User: The target is a Tox-REase-5 domain-containing protein from Pseudomonadota.

Target sequence: MAGTASLSGDTPKEDSKATPDVRALPRTGESCKKCPPESGAKIRRNHGVNWNAYRYQARITGFAFDTEECRWSDEWNWLGIDFDGFQPGECLLQETKGNYDQFLDGSIPKADKFFKGFDSMEATAIRQSAAVRANPPARLMWYFQTPLARQRMLTVLRRLGITSILQP

Starting binder: MKEFFKALLDYYEDEESLAEFLDEIFKDGDFEDNFGSDDDDDRDDYEEIYRAYLASGNFLEFVRALKKIAEQ

Backbone model:
Amino acid sequence: MAGTASLSGDTPKEDSKATPDVRALPRTGESCKKCPPESGAKIRRNHGVNWNAYRYQARITGFAFDTEECRWSDEWNWLGIDFDGFQPGECLLQETKGNYDQFLDGSIPKADKFFKGFDSMEATAIRQSAAVRANPPARLMWYFQTPLARQRMLTVLRRLGITSILQP
Amino acid sequence: MKEFFKALLDYYEDEESLAEFLDEIFKDGDFEDNFGSDDDDDRDDYEEIYRAYLASGNFLEFVRALKKIAEQ
């Protein structure tokens, strides 16, 4: 416990020596519950332009991004691992995936043979899961903008203990 | 393999749109992490496309090289 924090809820009313304020002692509260990802840092990541993906990331995470040229997004770096966002009130790390269904719905022939991006997603999930599972009570959620990509990843994410949601 | 990249070129409205997508997917992995084939029959096409990628100074140049390869 980092000592006792006295809340400044004492309005100086009539002081009374008959009732000493024993609440002045160092305290614990909700802030004594550790959320290990709070030791990370918000970083500004420069990137190429993809309005769909980075608008989606910003909408899900609430983090800022370059609304004029789509050249950067704020993200969360923790233990050397990048996460798209972090909600400290829920101790929740976030990862977002924009539209990847074009590789799964037949729009691009032979994508199953030549596109390997879902394997890259699995590698990211493994790294993120290892950090999160070693550090309770940290949580991790993956947000998918489109349904086929989530369906494609669901077995892998469940095996890794990562919650996912379809959220357009 | 050239059929796949031709379809990718056709899916995006213009060269800049595809270049922007390629830039996005390469933030977490390089060319070899995002594209490939275990089929030996695809090796010559893969190497031609990968060499075009390595010779390009940016993704727009790469997309233009892809268009020339796809027109063969």

All structures and binding outcomes here are computed, not measured.

What do F4H and G36V do together in the binder?

Reply: Predicted binding is far weaker, and the starting design remains the template, the best design so far. Its Phe4 packs against the target's Ile108, Lys110, Ala111, Phe114 and Phe115, while Gly36 makes a backbone hydrogen bond with Phe114. The variant has no reliable placement, and this pair alone cannot show which substitution is responsible.

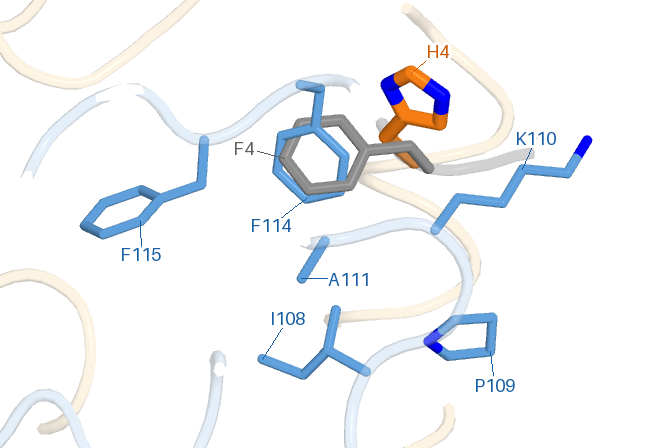
F4H beside target residues including Ile108, Phe114 and Phe115, with the old side chain gray, the new one orange and the target's residues blue. Throughout, dashed lines are the polar contacts of just the one model drawn; the description keeps to bonds found in a majority of the models.

User: What about G36V with D38Y?

Reply: This variant underperforms in silico. In the binder's loop, Val36 keeps the backbone bond to the target's Phe114 and adds packing against Lys116, which Tyr38 only grazes. Asp38 had no steady contact to lose. The second helix even gains contacts, so the interface does not explain the decline.

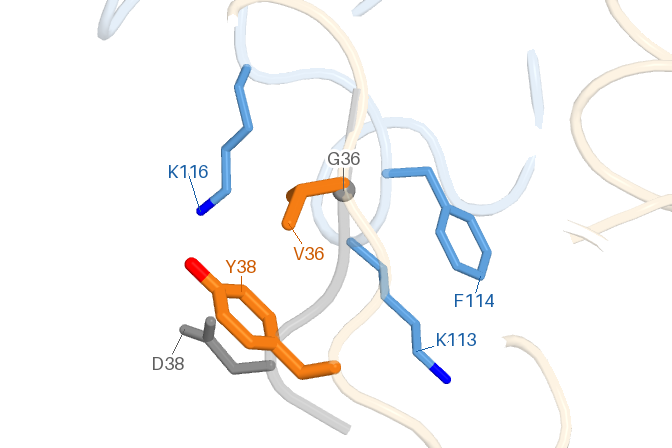
G36V and D38Y with the target's Lys113, Phe114 and Lys116.

User: And F4H alone?

Reply: It is predicted to bind far worse. No dependable pose emerges. Histidine is smaller and more polar than phenylalanine, so it probably fills the target's largely hydrophobic patch around Ile108, Phe114 and Phe115 less well.

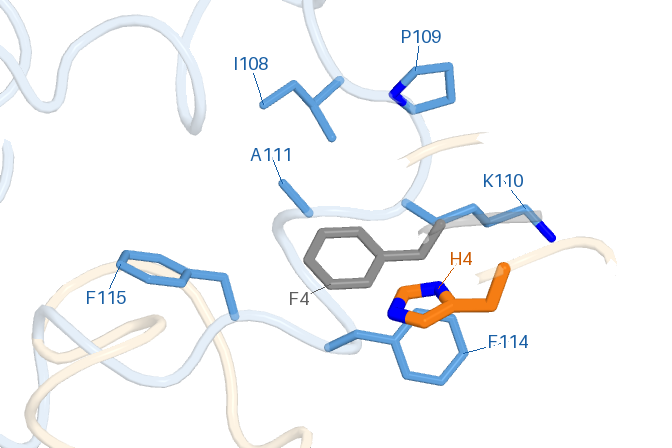
F4H laid onto the earlier design's pose, near the target's Ile108, Phe114 and Phe115.

User: How do A7K and G36K fare?

Reply: Together they underperform badly in silico, leaving the binding mode uncertain. Ala7, in the binder's first helix, sits against the target's Ile108 and Pro109, where lysine may be too long. Lys36 could also be repelled by the target's Lys116, but the effects cannot be separated.

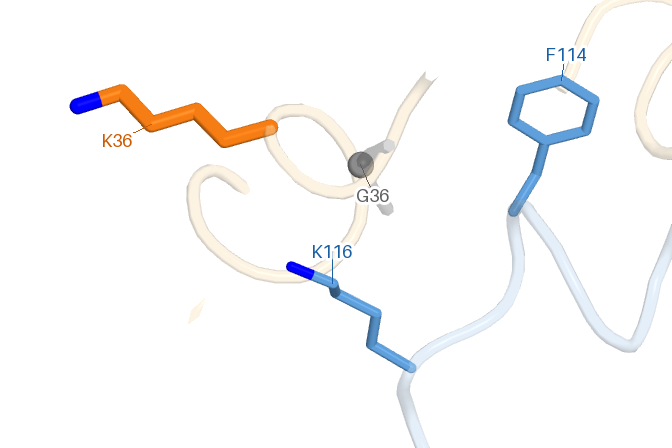
G36K laid onto the earlier design's pose, with the target's Phe114 and Lys116.

User: What happens with D33R?

Reply: Predicted binding is about the same, so the template stays. The binder's Asp33 hydrogen-bonds through its backbone to the target's Ser120, whereas Arg33 only brushes Lys116, Gly117 and Ser120. Neither that bond nor the negative charge seems essential.

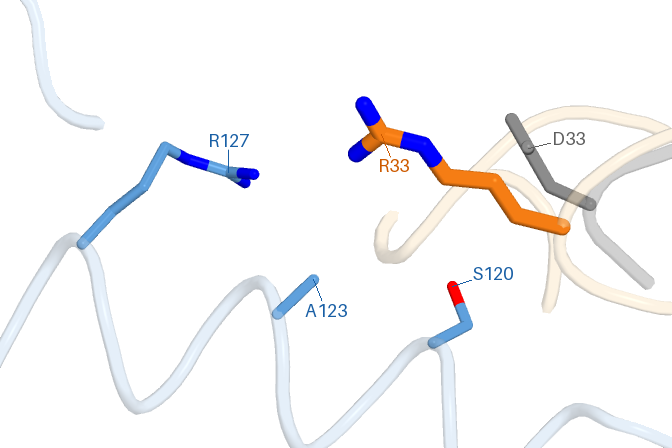
D33R with the target's Ser120, Ala123 and Arg127.

User: And S37V, in the same loop?

Reply: The variant performs much like the template in silico and is not adopted. Ser37 rests against the target's Phe114, but Val37 makes no lasting contact, and the binder's Asp39 stops packing on Lys113. These contacts apparently contribute little.

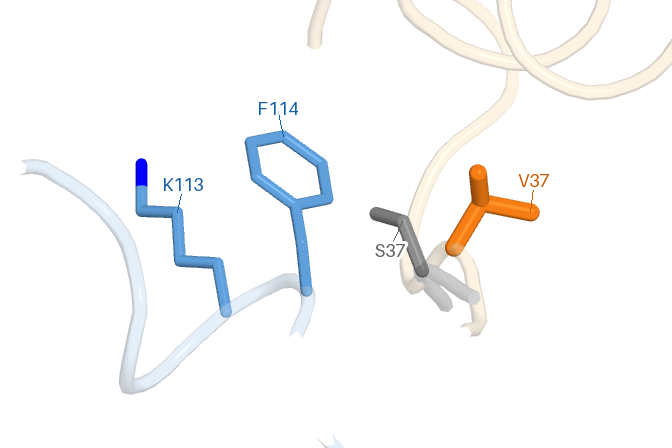
S37V with the target's Lys113 and Phe114.

User: What does F4H do alongside D23A?

Reply: The pair outperforms the template in silico and takes its place. His4 packs only on the target's Lys110 and Phe114, and the binder's Met1 and Ala7 lose packing too. In the second helix, Ala23 gives up the aspartate's hydrogen bond to the target's Gly48 backbone but still lies against that residue. Nearby, the binder's Glu20 gains packing on Asn50, while Glu24 packs on Tyr100 and bonds to the Gly98 backbone.

Since F4H alone fares so poorly, D23A appears to make the difference, perhaps by letting this acidic helix settle more closely. It is not tested without His4.

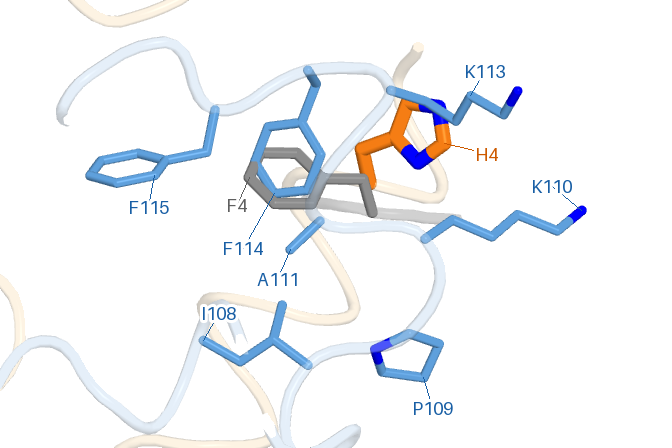
F4H with target residues including Lys110, Phe114 and Phe115.

User: What does A7E do to this template?

Reply: It makes predicted binding much weaker, with no trustworthy pose. Ala7 now only skims the target's Ile108 and Pro109, yet a longer, charged side chain may suit that nonpolar surface poorly. The earlier variant containing lysine here is consistent with this.

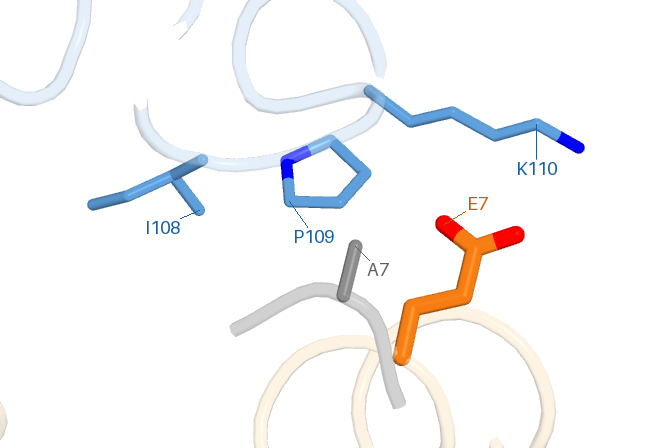
A7E with the target's Ile108, Pro109 and Lys110.

User: How about F35Y?

Reply: It is predicted to bind worse. Phe35, in the binder's loop, packs on the target's Phe114, and Tyr35 also reaches Phe115. The binder's Met1 regains Phe114, while His4 trades Lys110 for Ile108 and a bond to the Pro109 backbone. These gains do not explain the result, though a hydroxyl may be costly to bury among aromatic rings.

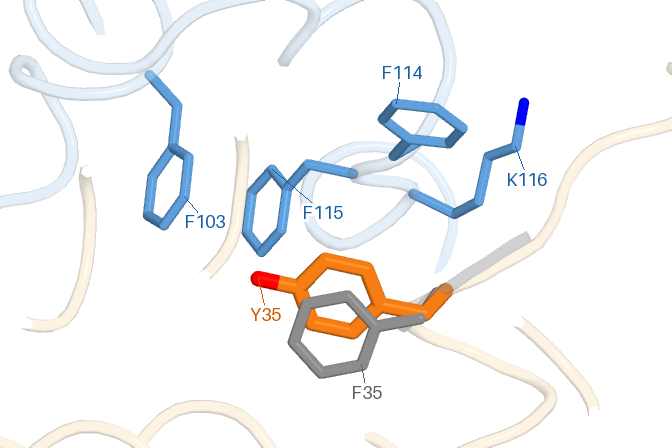
F35Y with the target's Phe103, Phe114, Phe115 and Lys116.

User: What is the effect of Y12D?

Reply: Predicted binding is far weaker. The binder's Tyr12, just past the first helix, hydrogen-bonds to the target's Gln102, and the variant cannot be placed with confidence. Aspartate is probably too short to keep that bond, and it replaces a ring with a charge.

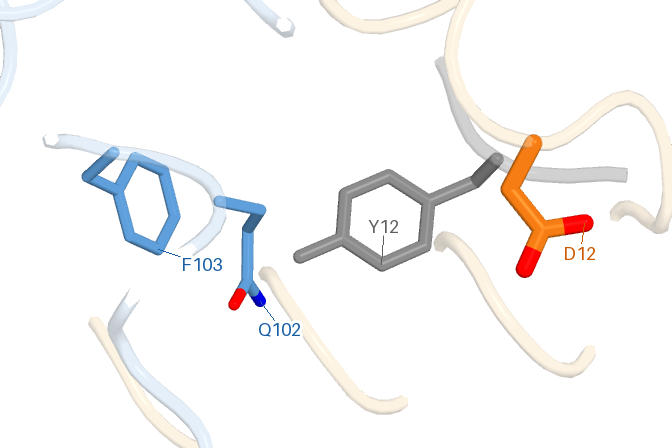
Y12D with the target's Gln102 and Phe103.

User: And F21L with E24Y?

Reply: This variant underperforms by a wide margin in silico and has no clear pose. Both positions lie in the binder's second helix. In the template, Phe21 packs on the target's Tyr100, Phe103 and Phe115, while Glu24 lies against Ala53 and Tyr100 and bonds to the Gly98 backbone. Either change could disturb this region.

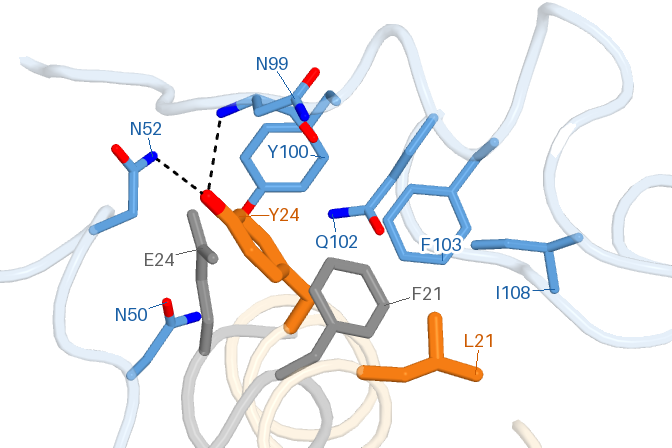
F21L and E24Y with target residues including Asn50, Tyr100 and Phe103.

User: What about F21L by itself?

Reply: It is predicted to bind better and becomes the template. Of the phenylalanine's target contacts, Leu21 keeps only Phe103, but the binder's Ile25 now packs on that ring too. A smaller side chain may let the helix fit more snugly. This also implicates E24Y in the previous result, possibly through its bulk or the loss of the glutamate's hydrogen bond.

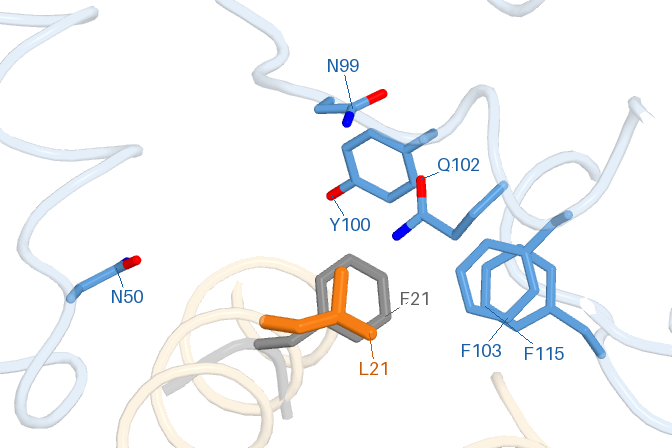
F21L with target residues including Tyr100, Phe103 and Phe115.

User: How does D38Y do alone?

Reply: The variant underperforms in silico. Asp38 has only a glancing contact with the target's Lys113, Tyr38 finds no steady partner, and the binder's Gly36 loses its backbone bond to Phe114. Both variants containing Tyr38 fare worse, though the earlier one keeps that bond. Aspartate may simply suit this loop and the nearby target lysines better.

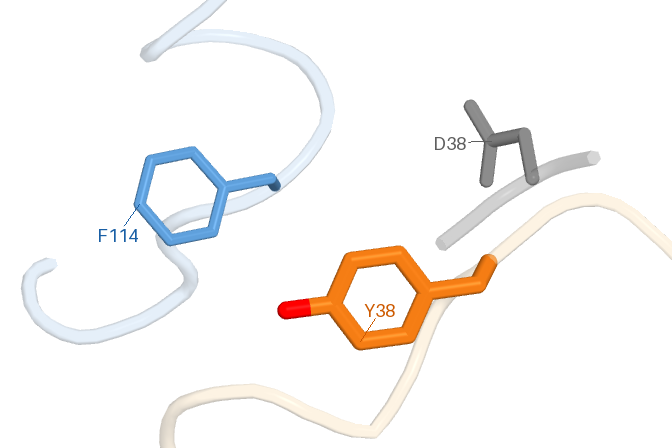
D38Y with the target's Phe114.

User: What does N34S do?

Reply: It is predicted to bind much worse. The binder's Asn34 makes a backbone-to-backbone bond with the target's Lys116 and also hydrogen-bonds to Ser120. Ser34 keeps only the backbone bond, which suggests that the shorter side chain cannot reach an important anchor.

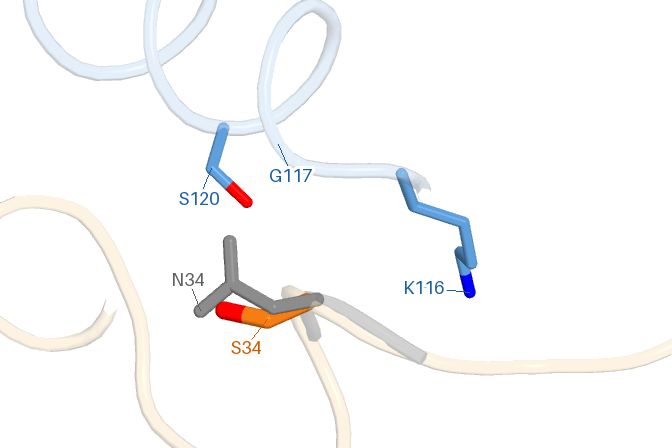
N34S with the target's Lys116, Gly117 and Ser120.

User: And L21Q?

Reply: Predicted binding is stronger, and this variant becomes the template. Gln21 packs on the target's Phe103 as leucine does, and adds hydrogen bonds to Gln102 and the Asn99 backbone. The site seems to reward a side chain with a nonpolar stem and a polar tip.

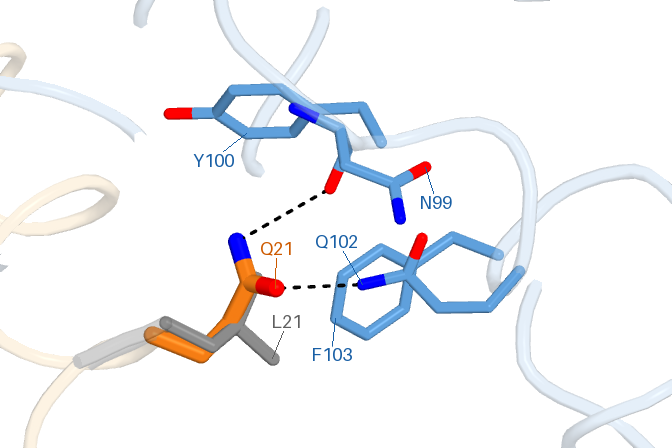
L21Q with the target's Asn99, Tyr100, Gln102 and Phe103.

User: What happens with N34R?

Reply: It underperforms severely in silico, with no reliable pose. Arginine probably cannot reproduce Asn34's bonding to the target's Lys116 and Ser120, and it brings positive charge near that lysine. With serine also faring poorly, asparagine's length and amide group appear well matched to the site.

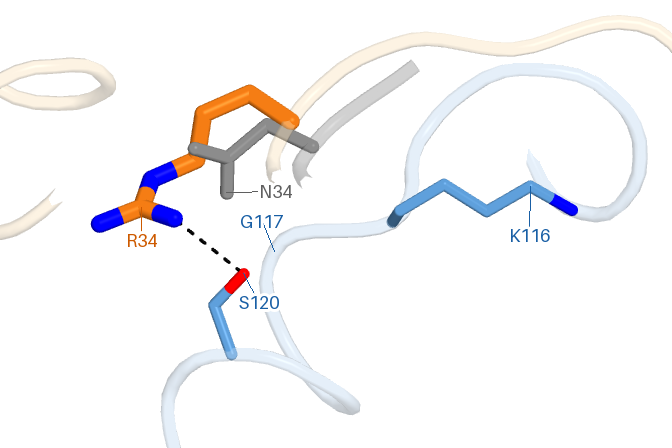
N34R with the target's Lys116, Gly117 and Ser120.

User: Which design is best overall?

Reply: The L21Q variant, which carries F4H, F21Q and D23A relative to the start. It is predicted to bind far better than the starting design, with a confidently modelled interface.

Final binder: MKEHFKALLDYYEDEESLAEQLAEIFKDGDFEDNFGSDDDDDRDDYEEIYRAYLASGNFLEFVRALKKIAEQ

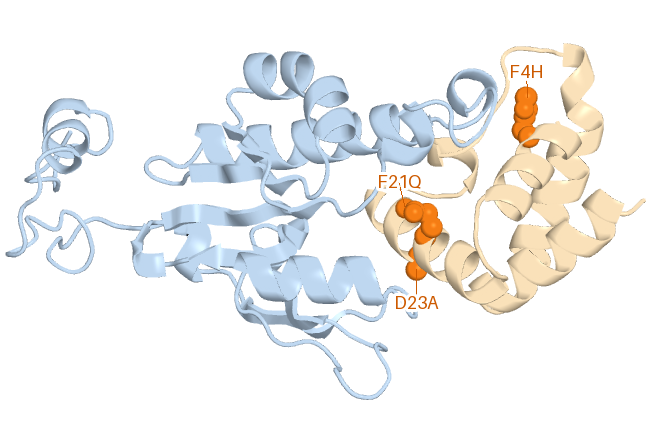
The whole final complex, with the target pale blue, the binder pale orange and the side chains that differ from the start as orange spheres.

User: What does this target want from a binder?

Reply: The predictions favor nonpolar cover for the target's Tyr100, Phe103, Ile108, Phe114 and Phe115, supplied by the binder's Leu8, Tyr11, Ile25 and Phe35, with well-placed hydrogen bonds around it.

In the binder's second helix, they favor glutamine at 21, reaching the target's Asn99 and Gln102, and glutamate at 24, bonding to Gly98. Small, neutral alanine suits position 23, at least alongside His4, which is unfavorable without it. The final model also pairs the binder's Lys27 with the target's Glu75 and Asp84, and its Asp28 with Lys97, though no substitution tests these salt bridges.

Elsewhere in the binder, the predictions favor alanine at 7, tyrosine at 12 for the target's Gln102, and asparagine at 34 for Lys116 and Ser120. Positions 33 and 37 tolerate the changes tried. The predictions argue against long, charged side chains at 7, aspartate at 12, serine or arginine at 34, and tyrosine at 24, 35 or 38.